# A nanobody against ribosomal protein bS6

The surface that this nanobody covered on bS6, a small ribosomal subunit protein from Acidobacteriota, comprised a largely hydrophobic sheet face, a neighboring loop and a stretch of helix.

Target sequence: MRLYDIVALVTPDLNDEDAQKVASEYRKILSDGGAEIVKDETWGRRRLAFPILRKREAYYHYFQVSAEPAAIAETERRMKLSDQVLRHLAVRADLELKRAAKSAVRQREKAAKRPPRPPAPMAPTVPPPSAEASAPAEKGEPS

Starting nanobody: QVQLQESGGGLVQAGGSLRLSCAASGNIFDLFLMGWYRQAPGKEREFVAAIAYSGGTEYADSVKGRFTISRDNAKNTVYLQMNSLKPEDTAVYYCASIISGYWGQGTQVTVSS

Predicted structure:
Amino acid sequence: MRLYDIVALVTPDLNDEDAQKVASEYRKILSDGGAEIVKDETWGRRRLAFPILRKREAYYHYFQVSAEPAAIAETERRMKLSDQVLRHLAVRADLELKRAAKSAVRQREKAAKRPPRPPAPMAPTVPPPSAEASAPAEKGEPS
Amino acid sequence: QVQLQESGGGLVQAGGSLRLSCAASGNIFDLFLMGWYRQAPGKEREFVAAIAYSGGTEYADSVKGRFTISRDNAKNTVYLQMNSLKPEDTAVYYCASIISGYWGQGTQVTVSS
Repeated sequence: MRLYDIVALVTPDLNDEDAQKVASEYRKILSDGGAEIVKDETWGRRRLAFPILRKREAYYHYFQVSAEPAAIAETERRMKLSDQVLRHLAVRADLELKRAAKSAVRQREKAAKRPPRPPAPMAPTVPPPSAEASAPAEKGEPS
Repeated sequence: QVQLQESGGGLVQAGGSLRLSCAASGNIFDLFLMGWYRQAPGKEREFVAAIAYSGGTEYADSVKGRFTISRDNAKNTVYLQMNSLKPEDTAVYYCASIISGYWGQGTQVTVSS
């Protein structure tokens, strides 16, 4: 079993009670798949920094679970089919942290549904050690 | 759109300390894994430290025991406490959104002998 972090965004079209019922349904799916629930937290209805599926708010729900990969895959499959889950993320934070340690940030790619992102700043030119550094933009890995 | 802004860089003597900050804006998905990277003159950008929203961390071997990454999730801010600084730590330090591939503008850290 491995530790997973799961964030689900539930449509703001539901009221608080029905949004919590959605979260409870996914808790049950995880438990029925043999997952051990380590954390189960509502983060509430929050404004999004940018829209997702034309919604400007969502109910955030967080699970941290110890589970086999198959239980996570089934939970994600059901979330992808749901009309009520705007977006989800399931990550093995331990694995992703180790991957980050071994490579540059190169996520990537394009996401077909995402708006264009501004390019990231780049490192400055090479100055003498005590000189002021410039902060050039760095472009992410293009696809 | 994810936006990242670093601060806290400067000139410090070897053995000294600095704390870097990264103010982030974006949806939690994009900010779930955050990190610090650095680039010294004439070298490739290298990993320094990373932190998950849930609190897990990872460090480059060269900074373990000297640097501490932390985050305040209520403020969407990530910190790098740098202690026992060495001239080899001189670089531009970048905050990054690891999942989304966004970078900040960088902040210069210069450690004099």

Numbering runs sequentially along each chain and follows no antibody scheme. All structures and binding outcomes here were predicted, with no affinity measurements behind them.

Initially, the binder's CDR1 lay across the sheet, around target Val7, Trp43 and Leu89, and reached the loop at Phe50. CDR2 met the sheet at Asp5 and Trp43, and all three CDRs and the framework touched the helix between Glu96 and Ala101. Each step was compared with the reference, the best design up to that point.

## Step 1. S97N

Binder Ser97, in CDR3, had no steady target contact. Its replacement was predicted to impair binding. Asn97 made none either, but the pose shifted and binder Asn27 lost its packing against target Ala49 and Phe50, suggesting an indirect effect.

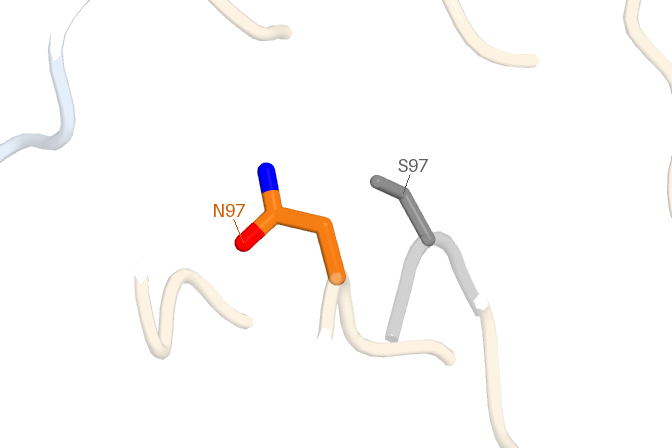
S97N, with no target residue near enough to draw; close-ups show old side chains in gray, new ones in orange and target residues in blue. In every panel, a dashed line is a polar contact in that particular model; the text goes by what most predictions agree on, which may be fewer bonds.

## Step 2. N27R and I98P

Binder Asn27, in CDR1, packed against target Leu48, Ala49 and Phe50 and hydrogen-bonded to the backbone of the last two. Ile98, in CDR3, touched target Ala100. The pair was computed to be strongly unfavorable, and no reliable pose emerged. Arginine may have been too long for those hydrogen bonds, or proline may have distorted CDR3.

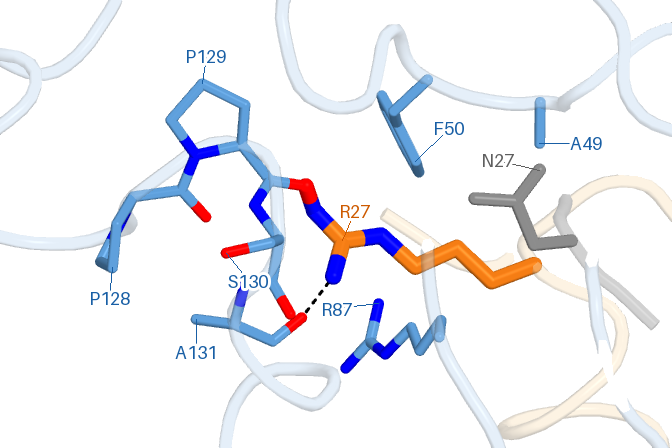
N27R near target Ala49, Phe50 and Arg87.

## Step 3. S97G

This replacement removed the side chain of binder Ser97, which lacked a steady target partner. Predicted affinity fell sharply. Gly97 gained no contact, the pose shifted, and binder Ser54 lost its hydrogen bond to target Asp5. Since both a larger and a smaller residue fared worse, serine may have helped to shape CDR3.

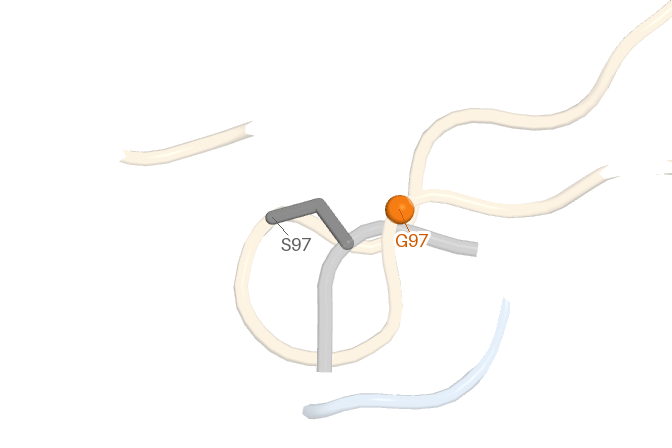
S97G, with no target residue near enough to draw.

## Step 4. F29K

Binder Phe29, in CDR1, rested on target Val7, Leu9, Arg87, His88 and Leu89. With lysine there, the modelled interface deteriorated severely, leaving no dependable pose. Lysine probably put a charge among hydrophobic side chains, close to the like charge of Arg87.

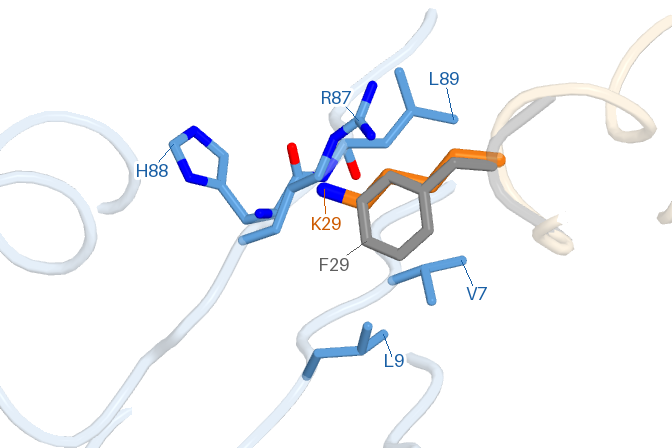
F29K, overlaid on the reference pose, with target Val7, Leu9, Arg87, His88 and Leu89.

## Step 5. D30E and I51V

Binder Asp30, in CDR1, only grazed target Phe50 and Arg87, as Ile51, in CDR2, did target Leu97. Together the replacements were predicted to improve binding, and both entered the reference.

In a different pose, Glu30 packed against Phe50 and formed a salt bridge with Arg87, while Val51 remained marginal. Glutamate's extra methylene plausibly supplied the necessary reach, although neither replacement was tested alone.

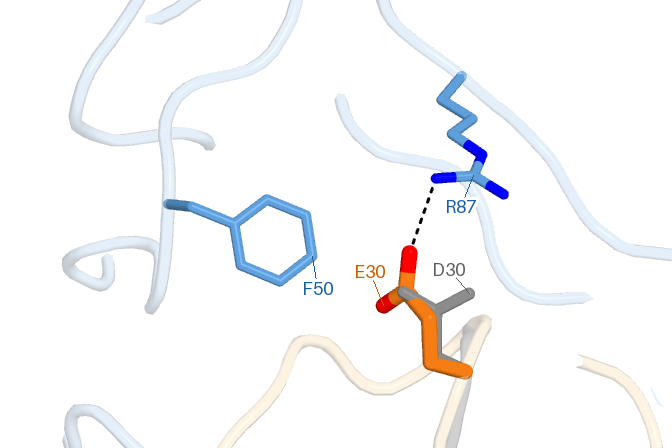
D30E with target Phe50 and Arg87, the old binder overlaid on the new pose.

## Step 6. I28L

Binder Ile28, in CDR1, sat against target Val7, Trp43 and Tyr60. Exchanging it for its isomer was predicted to be very harmful. Leu28 kept all three partners, but the pose shifted and binder Phe29 lost a contact it had acquired with target Ile52. Isoleucine's branching close to the backbone may have positioned CDR1 better.

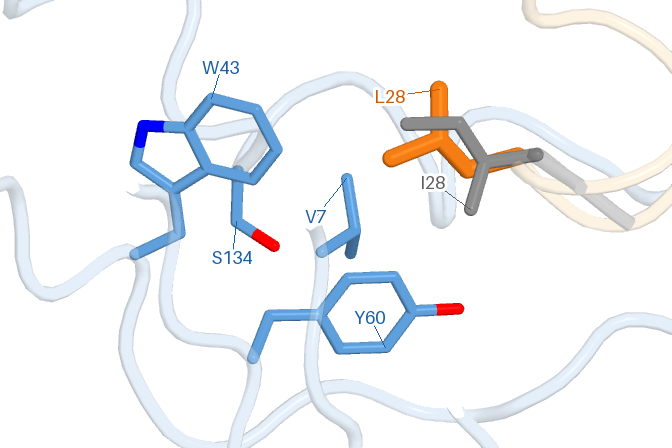
I28L with target Val7, Trp43 and Tyr60.

## Step 7. F29K and A50I

Binder Phe29 now lay against target Leu9, Ile52, Arg87, His88 and Leu89, while Ala50, in CDR2, just brushed target Leu97. Predicted affinity dropped steeply, and the complex could not be modelled with confidence. F29K had done the same alone, so little could be learned about A50I.

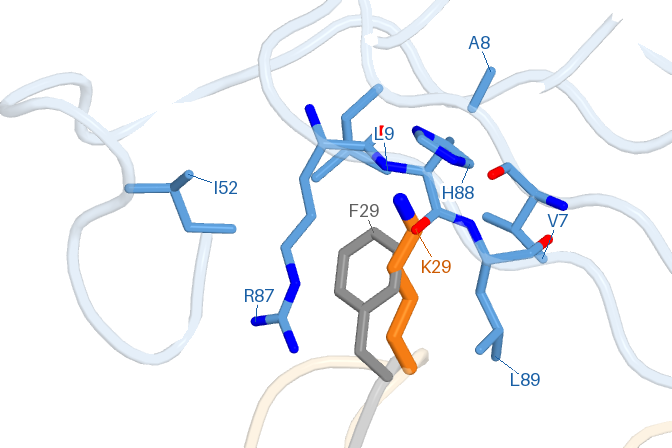
F29K, overlaid on the reference pose, with target Leu9, Ile52, Arg87, His88 and Leu89.

## Step 8. F32I and G101N

Binder Phe32, in CDR1, covered target Asp5, Val7, Leu89 and Val91. Gly101, in CDR3, lightly touched target Gln107 and Lys110. The combination was computed to be unfavorable. In a different pose, Ile32 retained only Leu89 and Val91, and Asn101 had no steady partner. Isoleucine probably covered less sheet than the ring had, though G101N may have contributed.

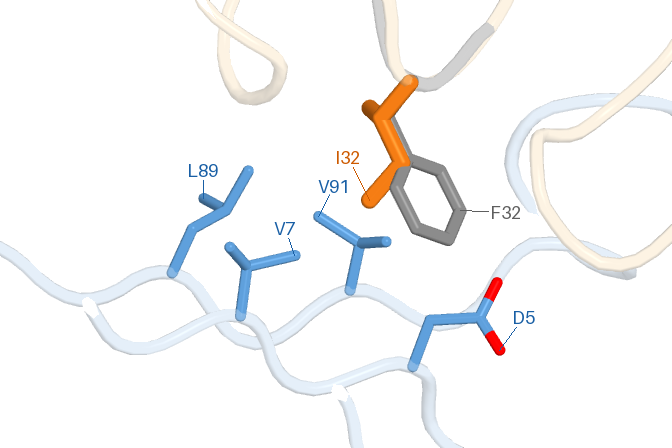
F32I with target Asp5, Val7, Leu89 and Val91, the old binder overlaid on the new pose.

## Step 9. I98V

Binder Ile98 packed against Ala100 on the target helix. Shortening it was predicted to be harmless but brought no clear gain, so the reference kept isoleucine. Val98 held the same contact in a shifted pose, suggesting that the extra carbon mattered little.

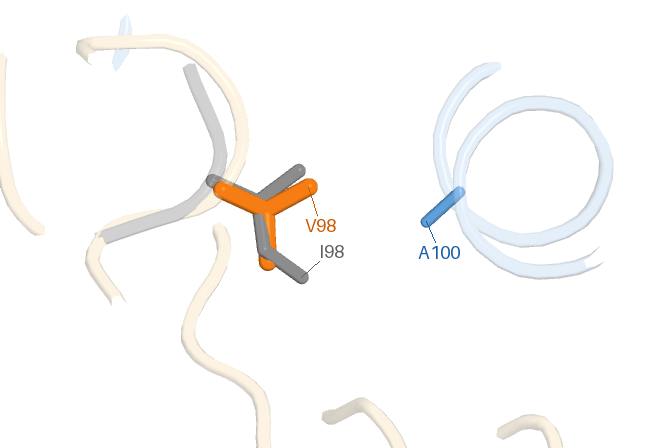
I98V with target Ala100, the old binder overlaid on the new pose.

## Step 10. Y53H

Binder Tyr53, in CDR2, leaned on target Trp43. With histidine, the modelled interface improved, and this variant became the reference. His53 still met Trp43, in a shifted pose. The smaller ring may have fitted more easily, but the contacts did not explain the gain.

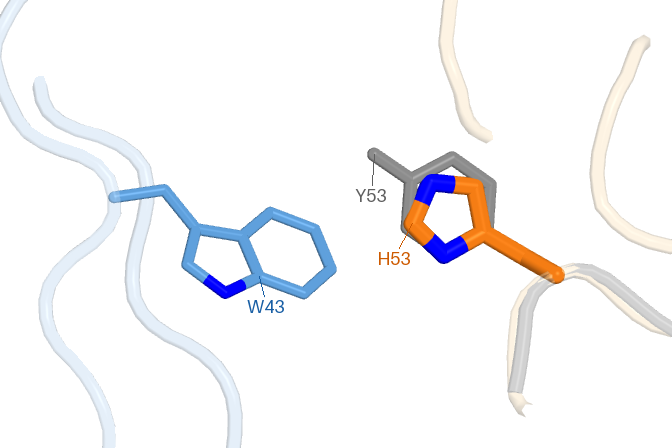
Y53H with target Trp43, the old binder overlaid on the new pose.

## Step 11. F32Y

This replacement added a hydroxyl to binder Phe32, which contacted target Asp5, Val7, Leu89 and Val91. It was predicted to impair binding greatly.

Tyr32 hydrogen-bonded to Asp5 but lost Val7. As the pose shifted, binder Ile28 left target Tyr60, and binder Trp103 picked up target Pro129. The new hydrogen bond apparently did not repay the disturbed packing. Notably, both replacements at position 32 gave up Val7.

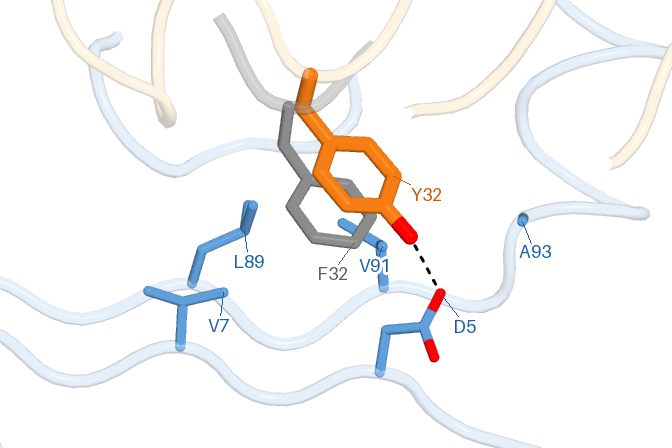
F32Y with target Asp5, Val7, Leu89 and Val91.

## Step 12. I28F and L33A

In CDR1, binder Ile28 contacted target Val7, Trp43 and Tyr60, and Leu33 contacted target Glu96 and Leu97. The pair was computed to be highly unfavorable and yielded no credible pose. Phenylalanine may have crowded a site where even leucine fared poorly, while alanine may have left a gap against the helix.

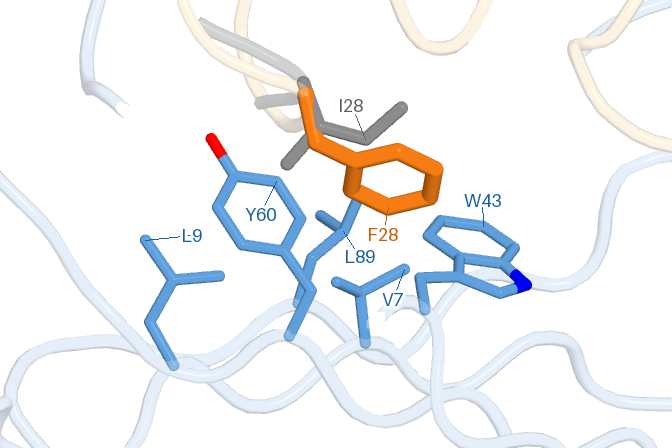
I28F, overlaid on the reference pose, with target Val7, Trp43 and Tyr60.

## Step 13. G26E and Y102L

Binder Gly26, in CDR1, skimmed target Ala49 and Phe50, and Tyr102, in CDR3, by now had no steady partner. The modelled interface deteriorated markedly.

Neither new residue gained a contact. In the shifted pose, binder Asn27 lost its hydrogen bond to target Phe50, Glu30 its packing there, and Ile28 its contact with target Val7. Binder Phe32 and Glu58 reached target Tyr62 and Lys98, respectively, without compensating. Losing glycine's flexibility may have strained CDR1, but Y102L could also have been responsible.

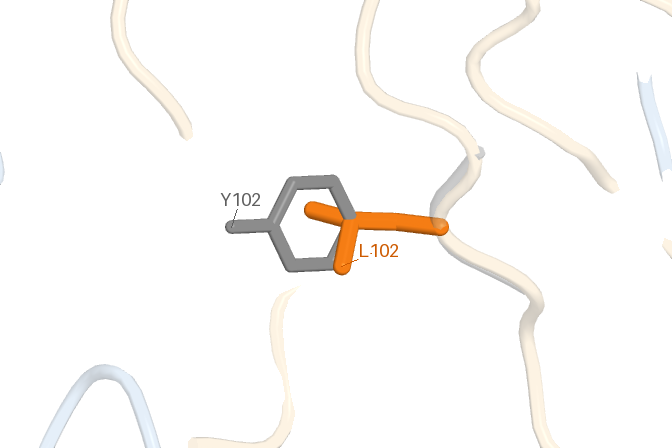
Y102L, the old binder overlaid on the new pose, with no target residue near enough to draw.

## Step 14. G56R and E58Q

In CDR2, binder Gly56 was barely in reach of target Leu97, and Glu58 packed against Leu97 and Ala101. These replacements were predicted to be very harmful, and no trustworthy pose was found. Arginine's bulk, or the more positive charge near target Lys98, might have been the cause.

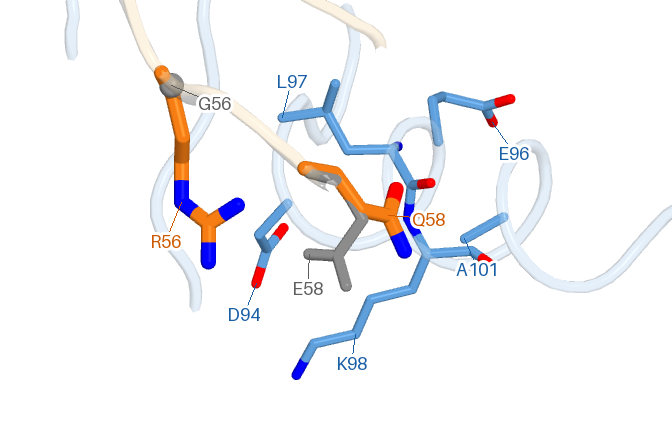
G56R and E58Q, overlaid on the reference pose, with target Leu97, Lys98 and Ala101.

## Step 15. S54R

Binder Ser54, in CDR2, hydrogen-bonded to target Asp5. With arginine, predicted affinity fell drastically and the pose became uncertain. Although arginine can pair with aspartate, it was probably too large for a site that suited a short hydroxyl side chain.

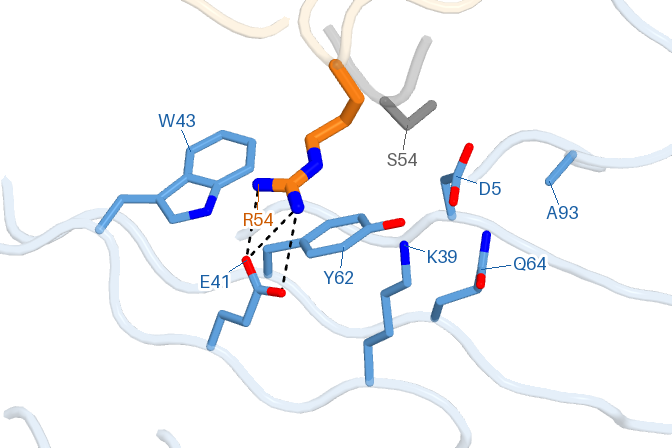
S54R near target Asp5, Glu41, Trp43 and Tyr62.

## Step 16. F29E

Binder Phe29 occupied the patch formed by target Leu9, Ile52, Arg87, His88 and Leu89. Glutamate was computed to be strongly unfavorable. In a different pose, Glu29 lay against target Trp43 and Arg46, forming a salt bridge with the latter. With both charges now faring badly, the original patch appeared to need a hydrophobic partner.

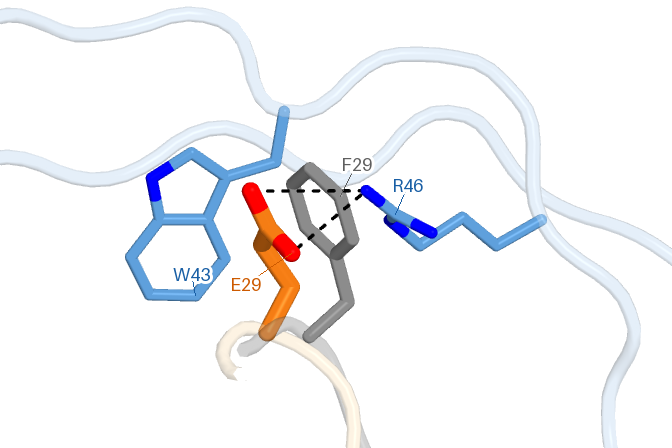
F29E with target Trp43 and Arg46, the old binder overlaid on the new pose.

## Step 17. I99L

Binder Ile99, in CDR3, made no steady target contact. Leucine was predicted to be helpful and joined the reference. The pose shifted, and Leu99 packed against target Glu96. Branching farther from the backbone probably let it reach the nonpolar part of that side chain.

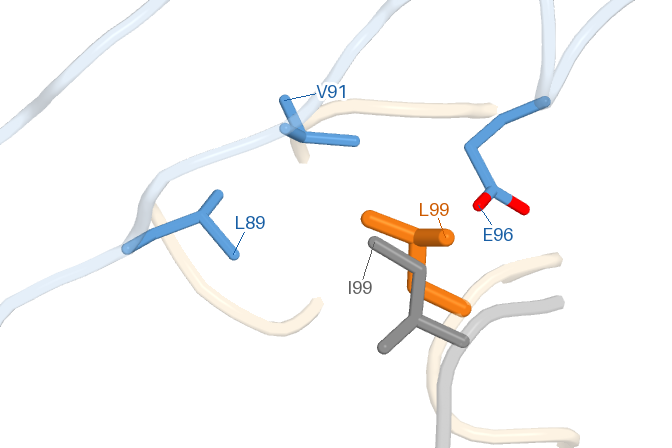
I99L near target Leu89, Val91 and Glu96.

## What the target wanted from a binder

The best design carried D30E, I51V, Y53H and I99L. It was predicted to bind far better than the starting nanobody, through a confidently modelled interface.

Final nanobody: QVQLQESGGGLVQAGGSLRLSCAASGNIFELFLMGWYRQAPGKEREFVAAVAHSGGTEYADSVKGRFTISRDNAKNTVYLQMNSLKPEDTAVYYCASILSGYWGQGTQVTVSS

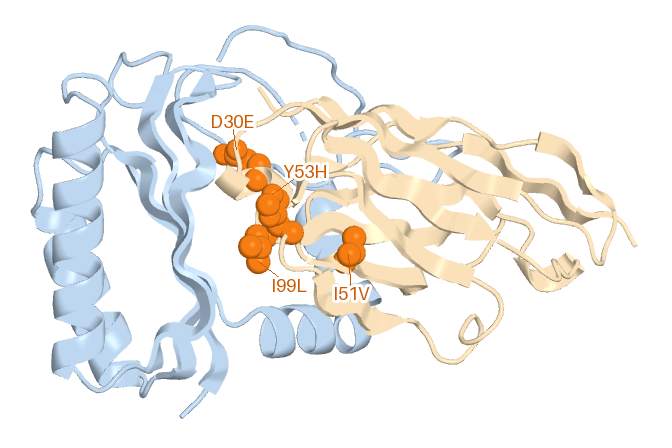
The final complex, with the target in pale blue, the binder in pale orange and the replaced side chains as orange spheres.

The predictions favored a closely fitted hydrophobic core in the binder's CDR1: isoleucine at 28 against target Trp43 and Tyr60, and phenylalanines at 29 and 32 over the sheet around Leu89. Around it they favored polar residues of suitable length, with binder Asn27 bonding to the target loop backbone, Glu30 reaching target Arg87, and Ser54 meeting target Asp5. Histidine was preferred to tyrosine at 53, beside target Trp43.

Along the target helix, binder Leu33, Phe47, Glu58 and Leu99 supplied packing, and either isoleucine or valine served at 98. Framework Glu44 formed a salt bridge with target Arg108, and Trp103 touched target Ala111, though neither position was varied.

The predictions argued against charge at binder position 29, altered shape at 28 or 32, a long side chain at 54, and replacement of Ser97 despite its lack of steady contacts. New hydrogen bonds and salt bridges were not favored when they came at the expense of packing on the sheet.